A nanobody against a tail protein, one swap at a time

The surface this nanobody covered on its target, a tail protein, was a stretch of beta strands and the loops beside them. It combined a hydrophobic patch of valine, cysteine, phenylalanine and proline side chains with several positively charged arginines. Every structure and binding outcome here came from a prediction, and none was measured.

The target sequence was: MRKLKEMLVSWDILRNANFSPIFFLQGDYGIGNIKIVLKNLKDFQGNIRAVFCSSNNPTEPYVVEKEIDSTITTNIDIAIPNEILQGFGKVFCRLVLRSSDRGKIVGSIQEVYFHVVEKKDWEFLEPLLPSDEKEYVKDVVDELYEILKNSKNELKEYADQLKDDMQKDIITLEEAQAIIDKYKNQNKE

The starting nanobody was: QVQLQESGGGLVQAGGSLRLSCAASGRTFDPDLMGWYRQAPGKEREFVATILWFGFATYADSVKGRFTISRDNAKNTVYLQMNSLKPEDTAVYYCAALEEWGKVDPRDPNIYDYWGQGTQVTVSS

This is the structural model for those sequences.
């Protein structure tokens, strides 16, 4: 069962947004979120518009808009469109904050991104994805990084995120080693 | 409010090159989509190229491999590098911008919020 994943975007409206891109898996549903923490936004009412474009299907954007009242909250959750998670590759997201009085853009337009890993590139790692029964296996995760190093940069970044997830949810060393051994034998064939 | 201004047009011999520029002025402006269209005398306005904010470009078949669109978001400027020019490329070239792009066809000239005045490109034999 896949757990909710969210990318944190820290956005001081007087500066550019800070974020660390994360990986989602192709085919995920209802689990993708961007959490935007707005700073230096006082007594503001307006809206945020997020335009998602996948590099693998860049002519089909998906738009999410959300009303903002800074007197209620400055932590904004933007659900990633499920259609974006059915594609793969780098996903570009443009964030625009507009005031309600005349639609004036507040701060600068922000550009963030994340990755969706194509199913063929991650399905052999599926047993290492979050589960109910886990143990931390640092040495196994380090070996996974070595195997993925010769892949695309996107898979390396996914391996970094998987390492973090395994530190939260531990699998046995034998289970992790068996998966790595199975993958190594398949690639030699 | 927002004005687009093309420059770089002119007369050039076949096989030559030109670089068009289109700068936006007025308020803060960073559109999702910018593009170039052209119109020859007696013909309909024709799609040439578009570019999204992250650099993805789309070209008309007639210009693929010869023209390159690019944009500099810091300068609010879009460029069209035109190489291997042919007499058939003779037209008034227009810059266009769509501030907020949704599920629309970027090849449709009716979606754009702003248009420039146009710059003449003439390619002689």
């Amino acid at each position: 069962m896949r757990k909710l994943k969210e990318m944190l975007v820290s956005w001081d409206i007087l500066r550019n947004a800070n974020f660390s891109p994360i990986f989602f898996l192709q085919g995920d549903y209802g689990i993708g979120n961007i959490k935007i923490v707005l700073k230096n936004l006082k007594d503001f009412q307006g809206n945020i518009r997020a335009v998602f474009c996948s590099s693998n299907n860049p002519t089909e954007p998906y738009v999410v808009e959300k009303e903002i009242d800074s007197t209620i909250t400055t932590n904004i959750d933007i659900a990633i469109p499920n259609e974006i998670l059915q594609g793969f590759g780098k996903v570009f997201c443009r964030l625009v904050l507009r005031s309600s009085d005349r639609g004036k853009i507040v701060g600068s337009i922000q550009e963030v991104y994340f990755h969706v890993v194509e199913k063929k590139d991650w399905e052999f790692l599926e047993p290492l994805l979050p589960s109910d029964e886990k143990e931390y296996v640092k040495d196994v995760v380090d070996e996974l990084y070595e195997i993925l190093k010769n892949s695309k940069n996107e898979l390396k970044e996914y391996a970094d995120q998987l390492k973090d997830d395994m530190q939260k949810d531990i699998i046995t060393l034998e289970e992790a080693q068996a998966i790595i051994d199975k993958y190594k034998n398949q690639n030699k064939e | 409010q927002v004005q687009l201004q093309e420059s770089g047009g002119g007369l050039v011999q076949a096989g030559g090159s030109l670089r068009l520029s289109c700068a936006a002025s007025g308020r803060t402006f960073d559109p999702d989509l910018m593009g170039w269209y052209r119109q020859a005398p007696g013909k309909e306005r024709e799609f040439v190229a578009t570019i999204l904010w992250f650099g993805f470009a789309t070209y008309a078949d007639s210009v693929k491999g010869r023209f390159t669109i690019s944009r500099d978001n810091a300068k609010n400027t879009v460029y069209l590098q035109m190489n291997s020019l042919k007499p058939e490329d003779t037209a008034v070239y227009y810059c266009a911008a769509l501030e907020e792009w949704g599920k629309v066809d970027p090849r449709d000239p009716n979606i754009y919020d702003y248009w420039g005045q146009g710059t003449q490109v003439t390619v002689s034999s």

Residues are numbered sequentially along each chain, not by an antibody scheme. In the starting model, the binder's CDR1 loop faced target R94, CDR2 lay on the hydrophobic patch, and CDR3 reached target R49, R98 and the loop around P61. Each variant was compared with the reference, meaning the best design up to that point.

With T58->L in CDR2, predicted binding was much stronger. The threonine had made no lasting contact, whereas the leucine rested against target T59, probably because its longer nonpolar side chain could span the gap. This variant became the reference.

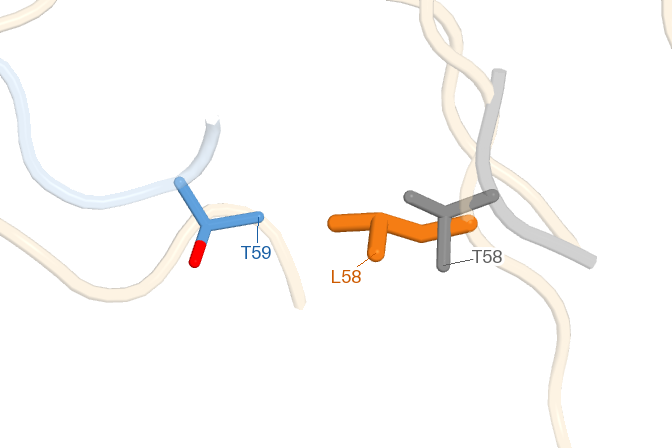
T58->L beside target T59, with the old side chain in gray, the new one in orange and target residues in blue. In every panel, a dashed line is a polar contact in that particular model; only those that persist from model to model count as bonds in the text.

G102->L in CDR3 was strongly disfavored by the calculation. The glycine had only grazed target R49, P61 and V63, and with leucine there the nanobody could not be placed reliably. Such light contacts offered no clear explanation, and the reference stood.

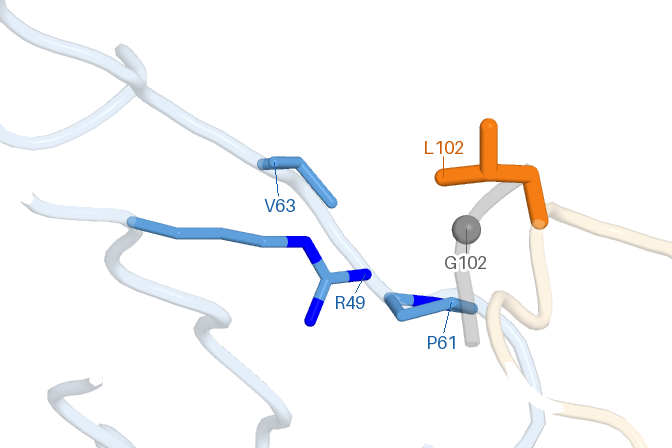
G102->L with target R49, P61 and V63.

W53->F in CDR2 was expected to reduce affinity sharply. The tryptophan had spread across target V51, C53, F92, R94 and E111, while the phenylalanine variant had no dependable binding arrangement. The smaller ring may have covered too little of this surface, and tryptophan stayed.

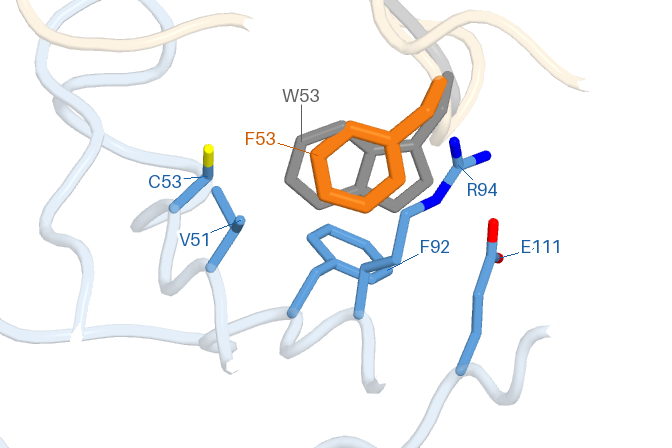
W53->F with target V51, C53, F92, R94 and E111.

W101->Y in CDR3 was computed to be highly favorable and was carried forward. Tyrosine kept the backbone hydrogen bond to target R49 and the packing on C53 and P61, but gave up T59. Elsewhere, binder W53 gained contact with target C93, and binder D32 lost its salt bridge to target R49. The smaller ring may have let the neighboring loop settle more closely, though the contacts did not fully explain so large a gain.

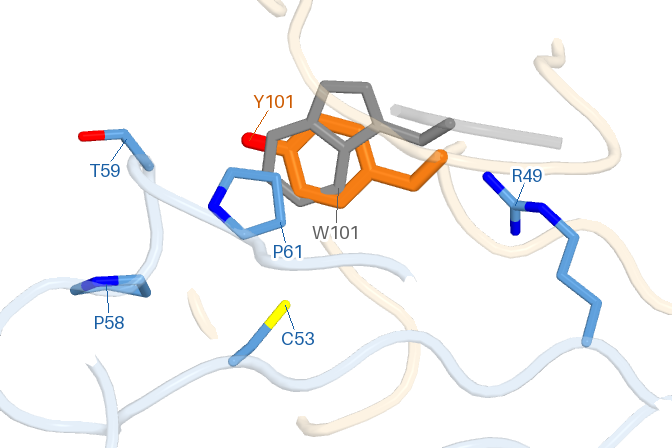
W101->Y with target R49, C53, P58, T59 and P61.

D32->E in CDR1 made predicted binding much weaker and was dropped. The longer acid formed a salt bridge with target R49 instead of R94, which it now only leaned against. Binder Y101 gained a hydrogen bond to the backbone of target T59 but left C53. Since the charge was unchanged, its placement seemed to matter.

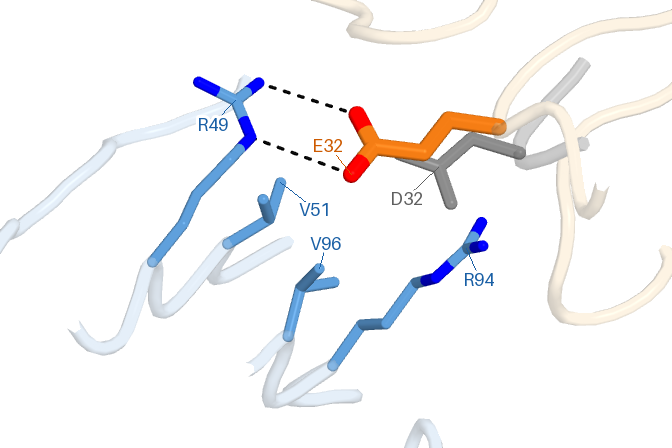
D32->E with target R49, V51, R94 and V96.

G102->R was favored by the calculation and joined the reference. The arginine itself only brushed target R49 and P61, but its binder neighbor K103 traded packing on target Y62 for a salt bridge with E60. The benefit may therefore have been indirect. Set beside the leucine result, it suggested that this position had room for a large side chain if that side chain was polar.

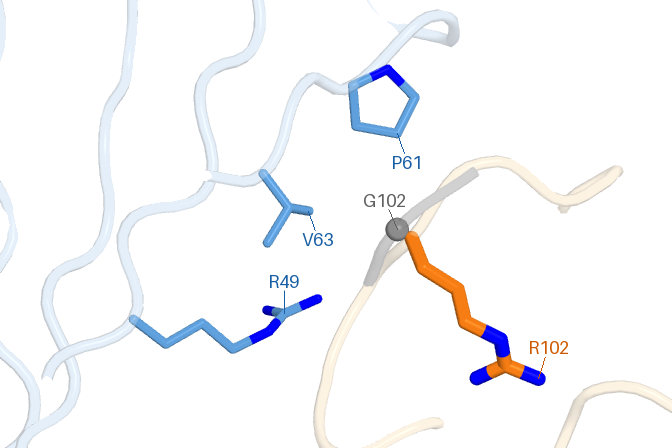
G102->R with target R49, P61 and V63.

After D30->E in CDR1, predicted binding was weaker. Glutamate preserved the salt bridge to target R94 and remained near the like-charged E111, but the backbone hydrogen bond to R94 and the packing on I109 disappeared. The shorter aspartate apparently fitted more snugly, and it was retained.

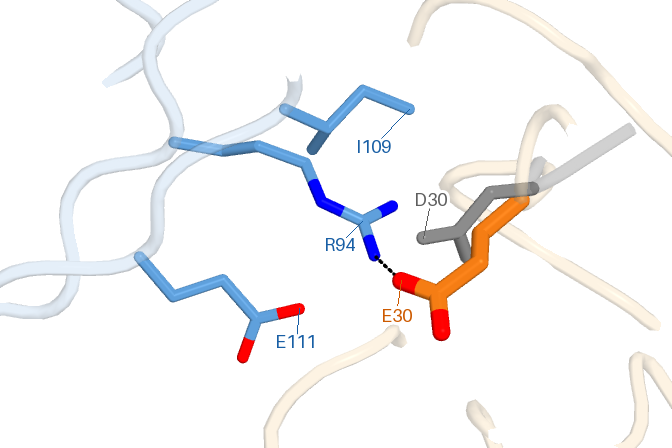
D30->E with target R94, I109 and E111.

F54->P in CDR2 was computed to be very unfavorable and was set aside. Proline still touched target C53 and F92 but no longer reached P58. Binder L52 and F56 picked up new contacts, while binder D30 lost target I109 and binder Y101 lost target C53. Removing the aromatic ring and constraining the backbone probably disturbed the fit well beyond the swap.

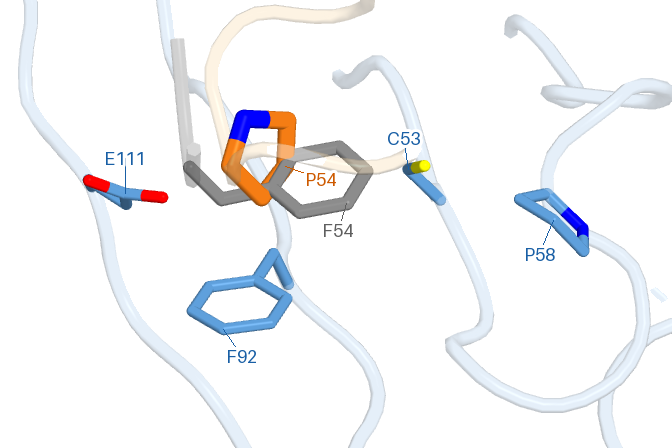
F54->P with target C53, P58, F92 and E111.

R102->F was expected to reduce affinity, so arginine stayed. Phenylalanine skimmed target R49, P61 and V63 without packing firmly on any of them. As with leucine, a hydrophobic group may have had little to gain here, although the contacts alone did not account for the loss.

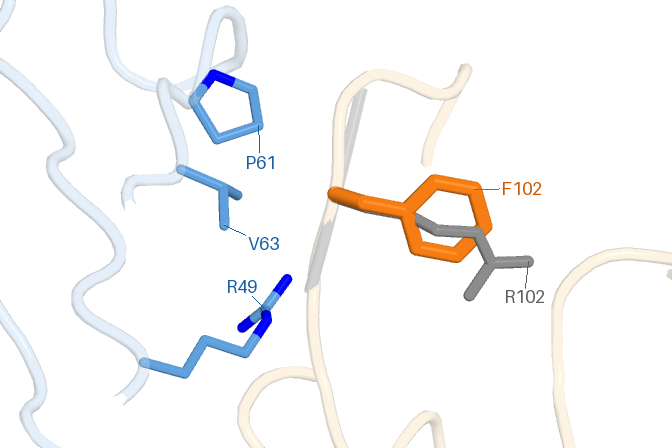
R102->F with target R49, P61 and V63.

The calculation strongly disfavored Y101->D, leaving the reference unchanged. Tyrosine had lain against target C53 and P61, and the aspartate variant yielded no trustworthy model of the complex. A short, charged side chain was presumably a poor substitute for a ring on that nonpolar surface.

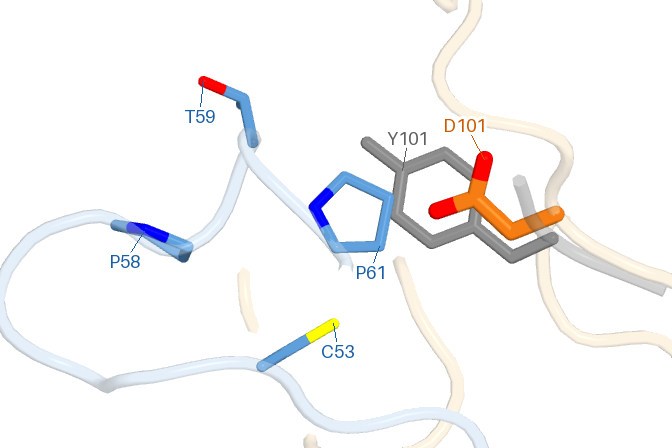
Y101->D, with the variant laid onto the earlier design's pose, beside target C53, P58, T59 and P61.

With Y101->R, predicted binding was far weaker, and tyrosine was kept. The nanobody adopted a different pose, in which the arginine formed a salt bridge with target D121 and sat near the positive K120. The old contacts with target R49, C53 and P61 were gone. Neither charge seemed to suit the tyrosine's site, and a salt bridge elsewhere did not compensate.

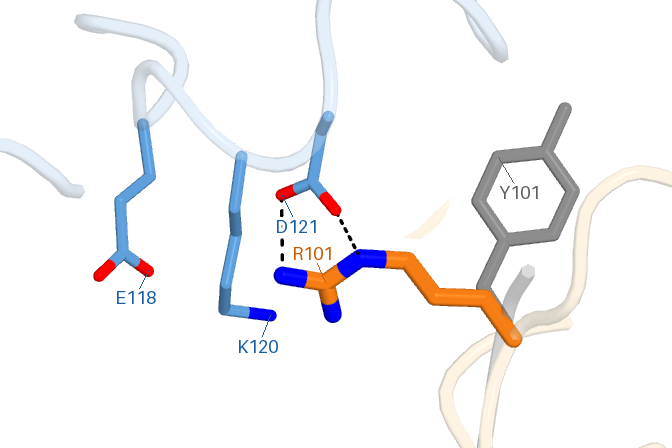
Y101->R, with the old binder laid onto the new pose, beside target E118, K120 and D121.

F54->M was computed to be unfavorable and was not kept. Methionine held on to target C53 and F92 but lost P58, which binder L52 touched instead, and binder W53 slipped off target C93. A flexible hydrophobic chain appeared to replace the flat ring only in part.

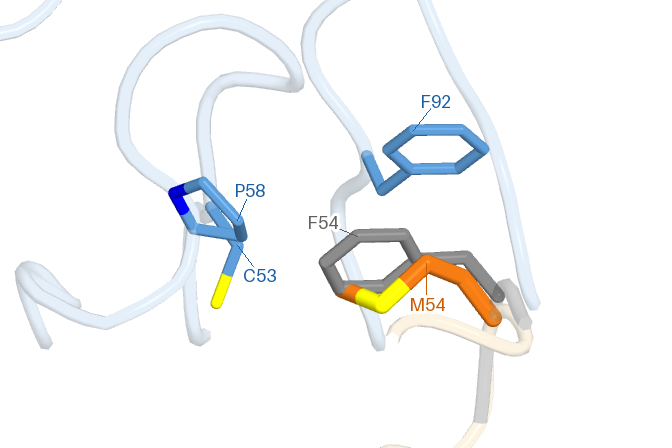
F54->M with target C53, P58 and F92.

F54->Y gave weaker predicted binding, so phenylalanine remained. The ring still lay on target C53 and F92, but packing on P58 gave way to a hydrogen bond with its backbone. Binder D32 also regained its salt bridge to target R49. These polar gains may not have repaid the lost packing and the cost of stripping water from the hydroxyl.

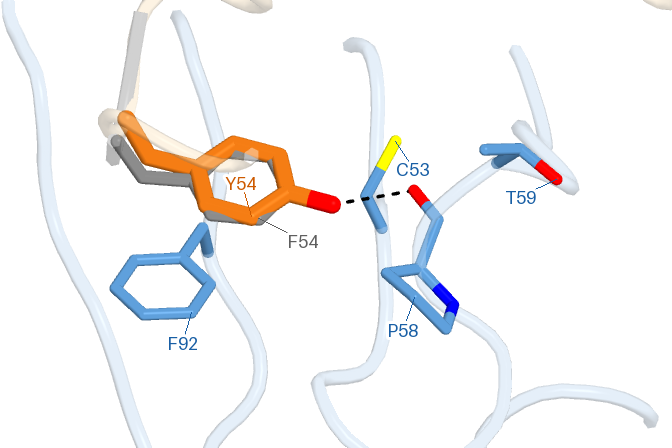
F54->Y with target C53, P58, T59 and F92.

W53->F, repeated in a reference that now carried Y101 and R102, was again strongly disfavored by the calculation and discarded. This time the complex could be modelled. Phenylalanine reached target C53, F92, R94 and E111 but missed V51 and C93, supporting the idea that the site needed the full breadth of tryptophan.

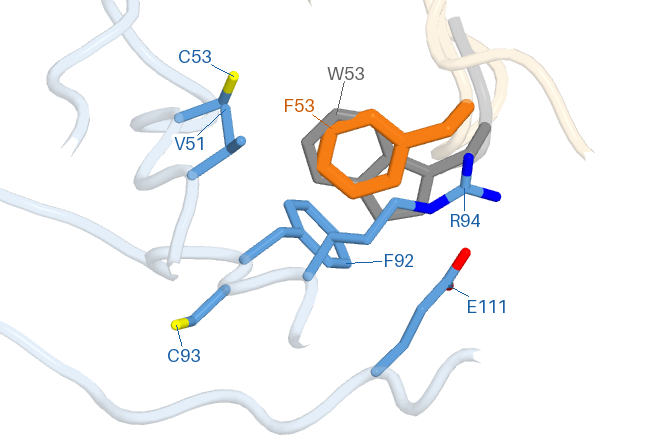
W53->F with target V51, C53, F92, C93, R94 and E111.

F56->H in CDR2 left predicted binding about the same, and the reference did not change. Phenylalanine had touched target P58 and T59, while histidine touched only P58. A smaller, more polar ring seemed sufficient against that proline.

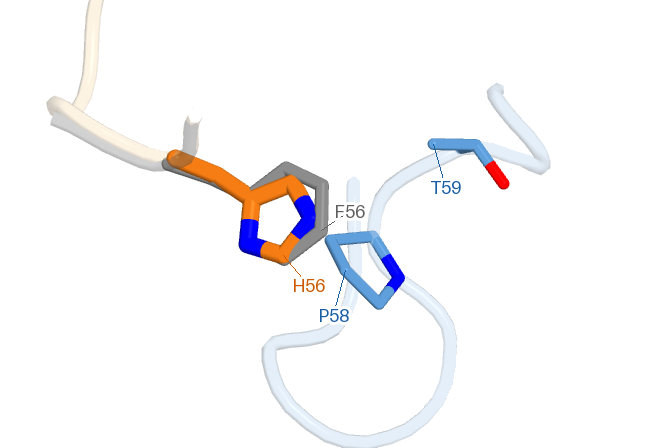
F56->H with target P58 and T59.

D32->Y was expected to reduce affinity greatly and was not adopted. The salt bridge to target R94 vanished and the nanobody shifted, with tyrosine packing on target T59 and P61 and hydrogen bonding to the backbone of P58 and T59. Despite some further new packing, binder D30 lost its backbone hydrogen bond to target R94, and binder W53 lost target V51. As with glutamate at position 32, breaking the pairing with R94 was a likely cause.

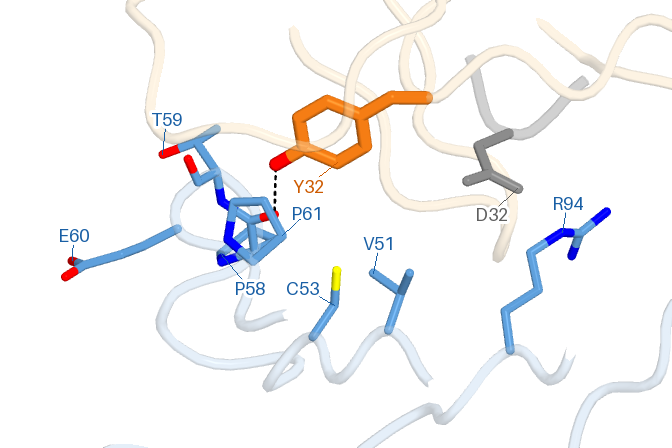
D32->Y with target V51, C53, P58, T59, E60, P61 and R94.

The best design of the series combined T58->L + W101->Y + G102->R. Its predicted binding was much stronger than that of the start, and its interface was modelled with confidence.

Its sequence was: QVQLQESGGGLVQAGGSLRLSCAASGRTFDPDLMGWYRQAPGKEREFVATILWFGFALYADSVKGRFTISRDNAKNTVYLQMNSLKPEDTAVYYCAALEEYRKVDPRDPNIYDYWGQGTQVTVSS

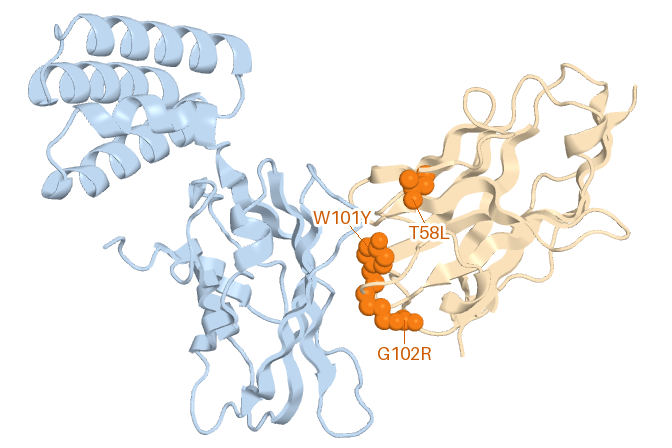
The whole final complex, with the target in pale blue, the binder in pale orange and the side chains that differ from the start as orange spheres.

Taken together, the predictions favored a binder with closely fitted aromatic rings on the hydrophobic patch and acids facing the arginines. The rings were tryptophan at binder position 53, phenylalanine at 54 and tyrosine at 101, all gathered around target C53. Short aspartates at binder positions 30 and 32 suited target R94, and binder E100, which was never varied, paired with target R49 and R98. Around this core, the calculation preferred leucine at binder position 58 and arginine at 102, and accepted either phenylalanine or histidine at 56.

The changes to avoid in the binder, by the same predictions, were lengthening the CDR1 acids, shrinking the ring at 53, removing or hydroxylating the ring at 54, placing a charge at 101 and putting a hydrophobic side chain at 102. New hydrogen bonds and salt bridges were not favored when they came at the expense of the aromatic packing or the hold on target R94.